# Nanobody design against a VapC family toxin

Target, a type II toxin-antitoxin system VapC family toxin from Coriobacteriia: MIYLDTSTCVGLLRGDISVSPATMHSIAPTELGIPVVVESELLIAATQSRDAERNTQIVRQFLLPFDKVPYDSSCCNLHCRIRLHLESVGAPTGTNIIVIAAMAMRHDATLLTCSPDLYRRIPGLKMVECGNDLEESLRLC

Starting nanobody, numbered sequentially along the chain: QVQLVESGGGLVQAGGSLRLSCAASGSIESALYMGWYRQAPGKQRELVAAIFGGGSTKYADSVKGRFTLSRDNAKNTVYLQMNSLKPEDTAVYYCNVWYSGSYWGQGTQVTVSS

Co-folded model of the target and the binder:
Amino acid sequence: MIYLDTSTCVGLLRGDISVSPATMHSIAPTELGIPVVVESELLIAATQSRDAERNTQIVRQFLLPFDKVPYDSSCCNLHCRIRLHLESVGAPTGTNIIVIAAMAMRHDATLLTCSPDLYRRIPGLKMVECGNDLEESLRLC
Amino acid sequence: QVQLVESGGGLVQAGGSLRLSCAASGSIESALYMGWYRQAPGKQRELVAAIFGGGSTKYADSVKGRFTLSRDNAKNTVYLQMNSLKPEDTAVYYCNVWYSGSYWGQGTQVTVSS
């Protein structure tokens, strides 16, 4: 299971990154999931854009084939542990980042992110940095 | 620019079968996903089935067990095998692919008569 964060979805939507065929085959039968908080962040960005109606439609169409992963009470213990740890090491972190991390860890998912620095202080989070060749990125982690 | 050409639509009686094809002008292996949407008159376009580059598939609940999505990477073509067709499957079926944006075919009409 791979979860995409907001930075990865933005990169895909803008065409800044792509997923190579070799990468897709090497991670099969891996399912791709979108945490619902990522959906919210994408819709906010689209609503605030210059062409809000068009960009909102693009975001909704982009997301239709993905499994949308809900945030529920099963993530709450991990959420609490992550937040308290980050406070103890003086690493202020936004709530949505902690929610995404808790969801990924709860479901033993690997987080695909283009902004790994946002998560690097969270112990136990499996993540891969996005790039033009996801197979190479997966090997380096 | 990617061009998509759908074929295989038509008129069929309820309980019948059709096979839709979508040929892409570029490699479908580099696509994030490719698949089929449909739109009935007065309704919104809905997902029918999609296949991701890694081979995983997603189906709408209304078609699970009746429709099968497959691909031929050598021919850059995806297929939708539609079995046990019902009148509510009547729609224009559109092929879709995602690269760094969304590309759509012109659509093929499927009509299921009772």

All structures and binding effects here are computed predictions, not experimental findings.

## The CDR loops and the edges of the site

Design 1 made K58T in CDR2 and S100P and S102D in CDR3. Predicted affinity decreased sharply from the start, and no reliable pose emerged. K58 had rested on target P65 and formed a salt bridge with target D67, which threonine cannot do. S100 had only grazed the target and S102 had no lasting contact, but either change may also have contributed.

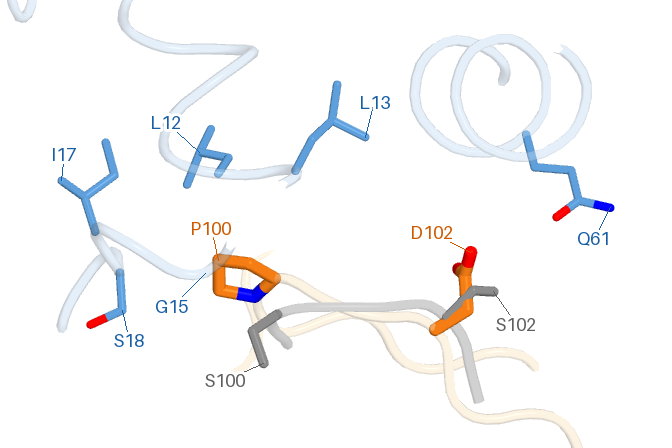
S100P and S102D overlaid on the starting pose near target L12, G15 and Q61, with old side chains gray, new ones orange and target residues blue. In every panel, a dashed line is a polar contact in that particular model; a bond that most other predictions lack is treated as absent in the text.

Design 2 combined S30G and L32R in CDR1 with G54K in CDR2, and the predicted effect was strongly negative. Binder L32 had packed against target F62 and F66, while S30 and G54 only brushed the surface. The variant could not be placed with confidence; a charge may be a poor fit for that aromatic patch.

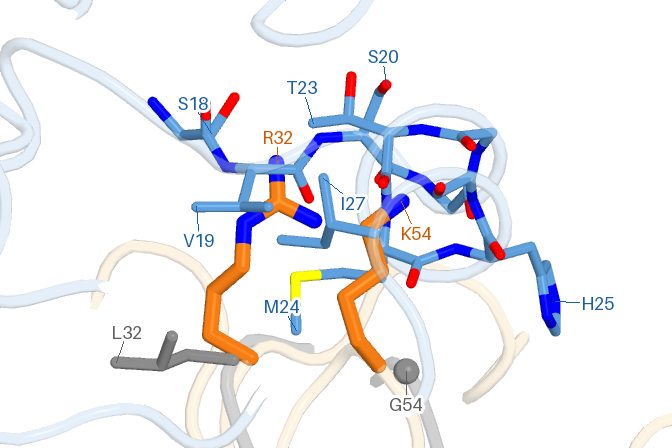
L32R and G54K overlaid on the starting pose near target P21 and M24.

With Y33S in CDR1, F52M in CDR2 and S100P, design 3 was expected to be a much weaker binder. Y33 had hydrogen-bonded to the backbone of target Q61 and F62, and both Y33 and F52 had covered target P65 and F66. Losing these rings plausibly undermined the interface, though there was no dependable pose to check.

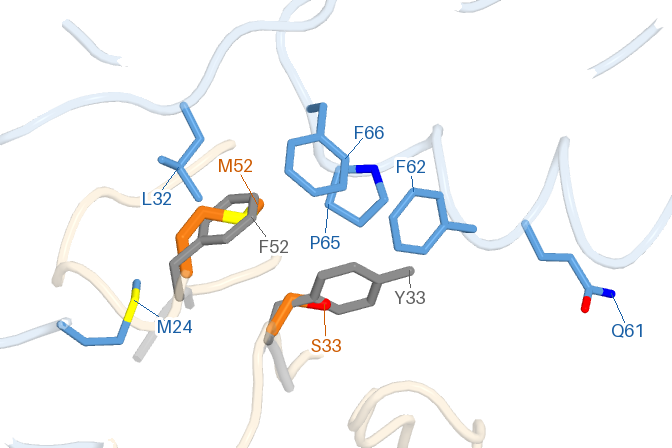
F52M and Y33S overlaid on the starting pose near target Q61, F62, P65 and F66.

Design 4 carried L32T, G54M and S102Y. The modelled interaction got much weaker, and the pose was uncertain. Threonine is smaller and more polar than leucine and may have covered target F62 and F66 less well.

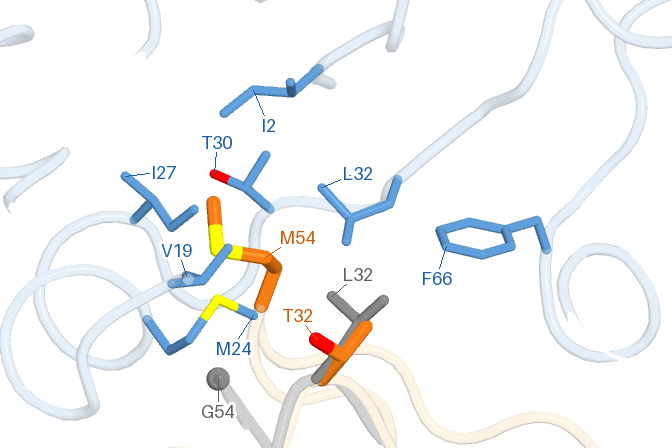
L32T and G54M overlaid on the starting pose near target M24, I27 and F66.

In design 5, A50Y and G53R in CDR2 had a large negative predicted effect. Y50 kept alanine's contact with target P65. The binder shifted, and R53 reached target L138 and formed a salt bridge with target E135, where glycine had made no lasting contact. These apparent gains do not explain the result.

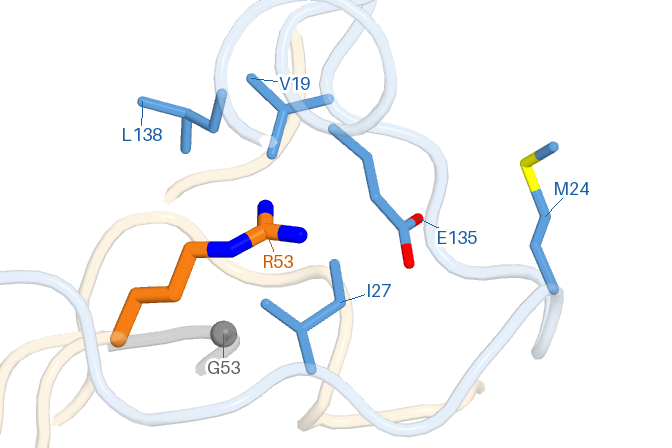
G53R with target E135 and L138.

Design 6 introduced L32S, G54E and S100Y, and predicted affinity decreased greatly. No trustworthy pose was found. As in designs 2 and 4, a polar residue replaced the leucine facing target F62 and F66, but binder G54 also changed each time, so the cause remained open.

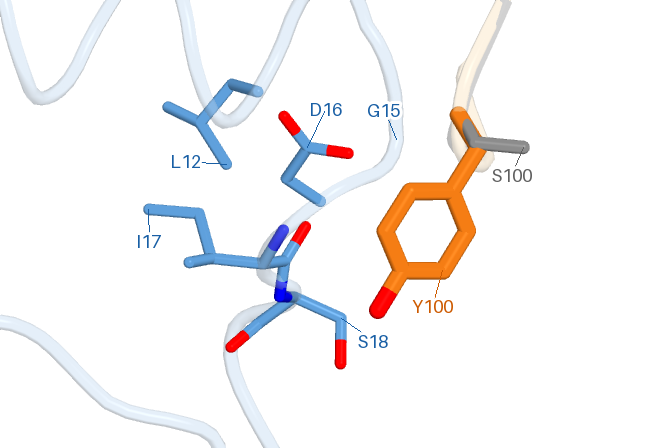
S100Y overlaid on the starting pose near target L12 and G15.

## The hydrophobic face around target F62 and F66

Design 7 made L32V in CDR1, G53L in CDR2 and W98F in CDR3. Predicted affinity increased over the start, making this the best design so far. In a shifted pose, L53 met target V19, L134, E135 and L138. F98 kept tryptophan's contacts with target L13 and F62 and added L12, while V32 left target F62 and F66 for L134. Binder S56 gained a hydrogen bond to the backbone of target T30. Added nonpolar burial may have helped, though no change was tested alone.

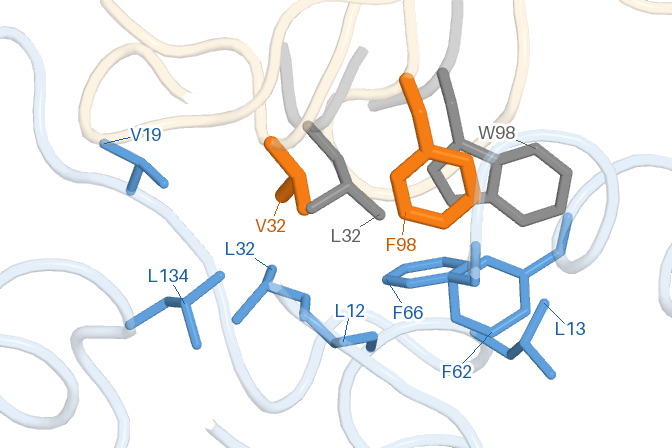
L32V and W98F with target L12, L13, F62 and L134.

Design 8 added F52L and S56V in CDR2 and S100L in CDR3. The modelled interaction got stronger, and these changes were carried forward too. L52 retained phenylalanine's contacts with target L32, P65 and F66. V56 traded serine's hydrogen bond for packing against target P29, E31 and L32, and L100 lay against target R14, where serine had only skimmed nearby residues. The pose moved again, returning V32 to target F62 and F66. Aliphatic side chains seemed to suit this largely nonpolar face.

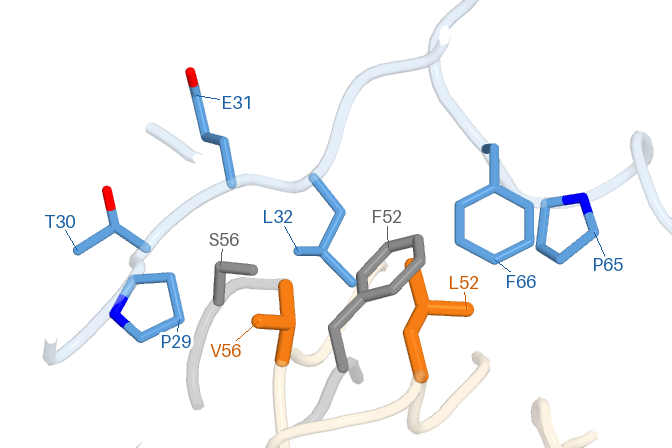
F52L and S56V with target P29, E31, L32, P65 and F66.

## The CDR1 and CDR2 flanks

Design 9 brought E29S and V32P to CDR1 and S102T to CDR3. It was expected to be a far weaker binder than design 8, and its placement was unreliable. V32 had touched target L12, F62 and F66, and S102 had by then formed a hydrogen bond with target Q61. Proline may have distorted CDR1, or threonine disturbed that bond.

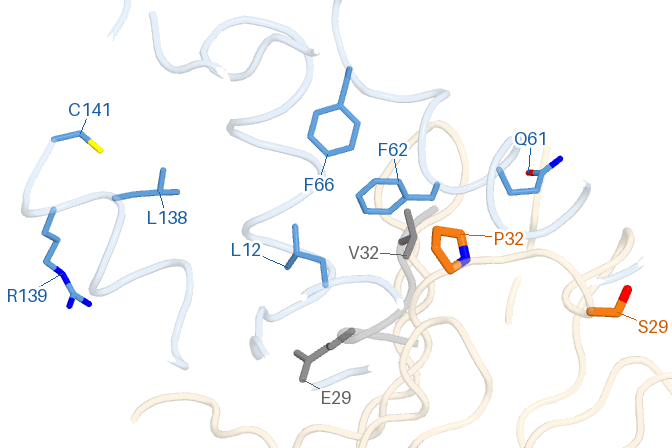
V32P and E29S with target L12, F62, F66 and L138.

For design 10, with S27M and E29F in CDR1 and V56R in CDR2, the predicted effect was strongly negative. Neither S27 nor E29 had held a steady contact. Arginine may have been too long for valine's place beside target P29 and L32, but no clear pose was available to confirm this.

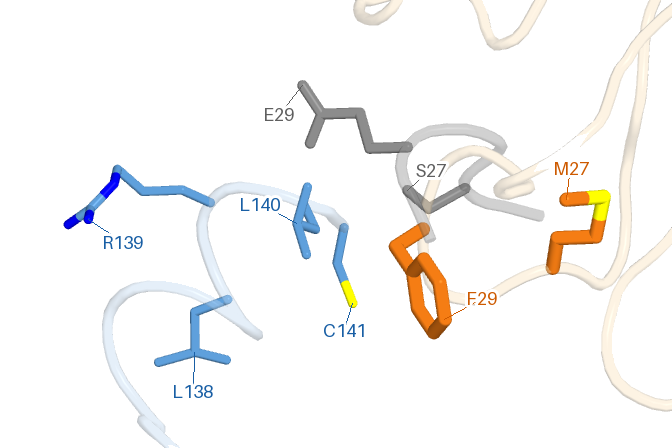
E29F and S27M overlaid on the earlier pose near target L138 to C141.

Design 11 paired S30W with V56I, and predicted affinity decreased steeply, leaving the pose unresolved. Both changes added bulk, one where S30 had no stable contact and one where V56 already met target P29, E31 and L32. Crowding is one possible reason.

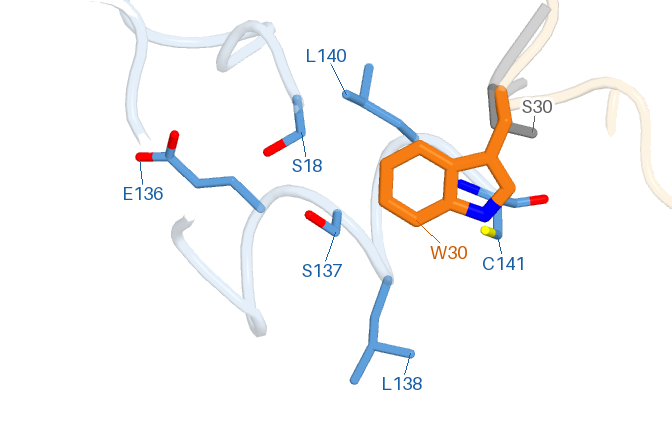
S30W overlaid on the earlier pose near target S18 and L138.

L53Q and V56I in design 12 made the modelled interaction much weaker. L53 had lain against target V19, L32 and F66, whereas Q53 touched target S18 and hydrogen-bonded to the V19 backbone. I56 kept target L32 but exchanged P29 and E31 for M24, and binder V32 lost target F66. The new hydrogen bond probably did not repay the lost hydrophobic packing, although V56I, shared with design 11, could also be responsible.

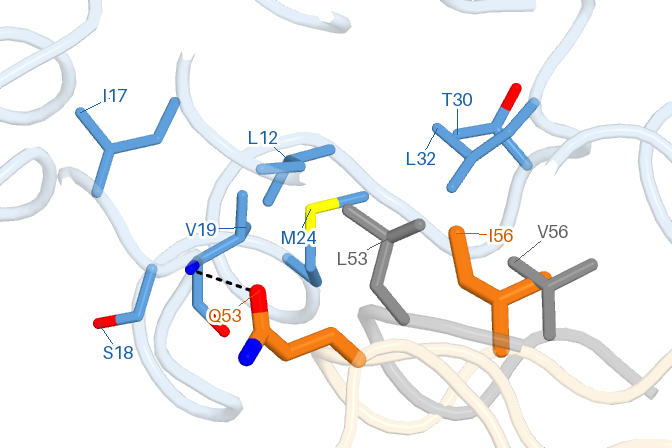
L53Q and V56I with target S18, V19, M24 and L32.

## CDR3 and the target helices

Design 13 combined S27T in CDR1 with F98Y and L100A in CDR3, and predicted affinity decreased markedly. Y98 hydrogen-bonded to the backbone of target L13 but lacked phenylalanine's contacts with target I58 and Q61. A100 only grazed target R14, and T27 stayed out of the interface. Binder L53 also lost packing and S102 its bond to target Q61, so the losses apparently outweighed the polar gain.

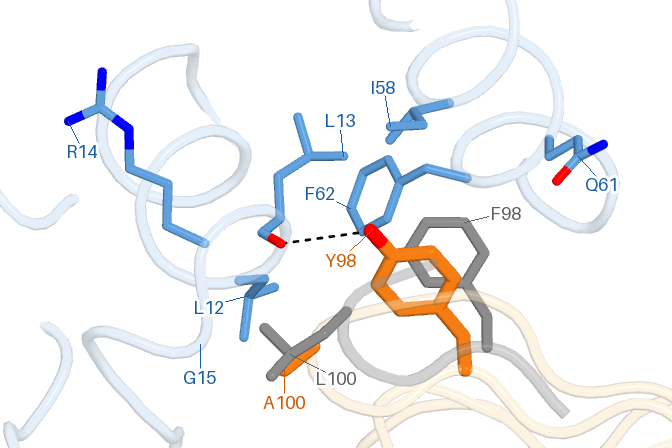
F98Y and L100A with target L13, R14, I58 and F62.

Design 14, carrying S30I and S102Y, was expected to be a much weaker binder than the best design so far. It had no convincing pose. Tyrosine may not fit where the small S102 had bonded to target Q61, though the effect of S30I could not be separated.

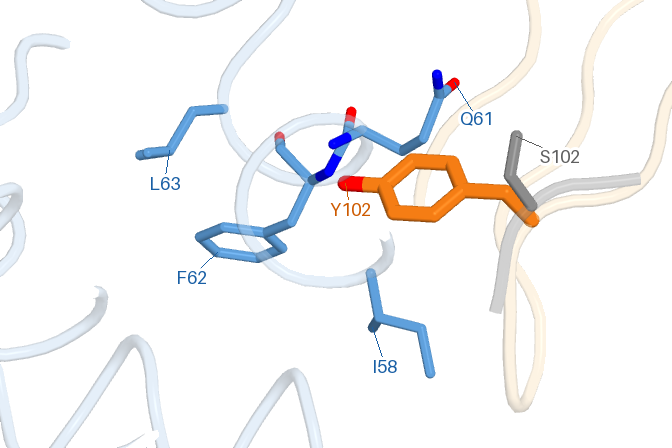
S102Y overlaid on the earlier pose near target I58 and Q61.

Design 15 made E29A and S102A, with a large negative predicted effect. A102 lost serine's hydrogen bond and packing with target Q61, the pose shifted, and L53 left target V19. Binder position 29 had no steady contact before or after, so the contacts reveal little about its role.

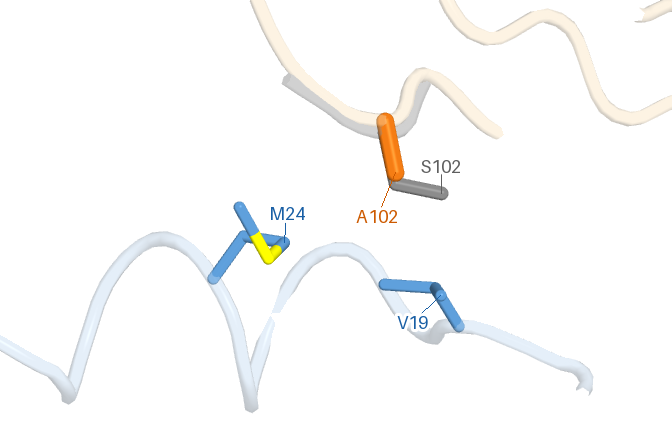
S102A, with the earlier binder overlaid on the new pose and target V19 and M24 drawn.

Design 16 made G101E and S102A in CDR3. Predicted affinity increased over design 8, and both changes were kept. Where glycine had no lasting contact, E101 formed a salt bridge with target R54 and lay against target I58. A102 still touched target Q61, which now hydrogen-bonded to binder W104, and L53 exchanged target V19 for M24. Since S102A also appeared in design 15, the salt bridge is the likelier source of the gain, but G101E was never tested alone.

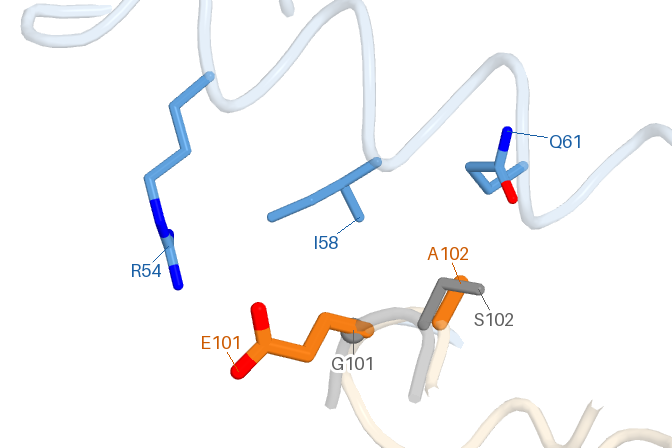
S102A and G101E with target R54, I58 and Q61.

## The whole interface

Design 16 was the best overall and was expected to be a much stronger binder than the start, with a confidently modelled interface. It carried L32V, F52L, G53L, S56V, W98F, S100L, G101E and S102A.

Final sequence: QVQLVESGGGLVQAGGSLRLSCAASGSIESAVYMGWYRQAPGKQRELVAAILLGGVTKYADSVKGRFTLSRDNAKNTVYLQMNSLKPEDTAVYYCNVFYLEAYWGQGTQVTVSS

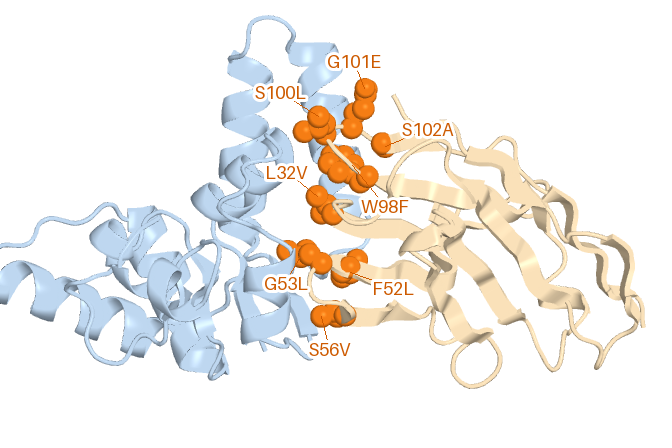
The final complex, with the target pale blue, the binder pale orange and side chains that differ from the start as orange spheres.

The predictions favored moderately sized hydrophobic side chains at the centre. Binder V32, L52, L53 and V56 covered target L12, M24, P29, L32, F62, P65 and F66. F98 sat among target L13, I58 and F62, with L100 against target R14.

Polar contacts completed the favored arrangement: binder Y33 and framework W104 hydrogen-bonded to target Q61, basic K58 paired with target D67, and acidic E101, beside a small residue at 102, paired with target R54. Framework Y37 and W104 covered target L64.

The predictions disfavored designs with polar residues or proline at binder position 32, polar or charged residues at 53, side chains larger than valine at 56, or replacements of Y33, G54 or K58. No design that altered S27, E29 or S30 improved either. Because changes always came in groups, these preferences describe combinations more firmly than single residues.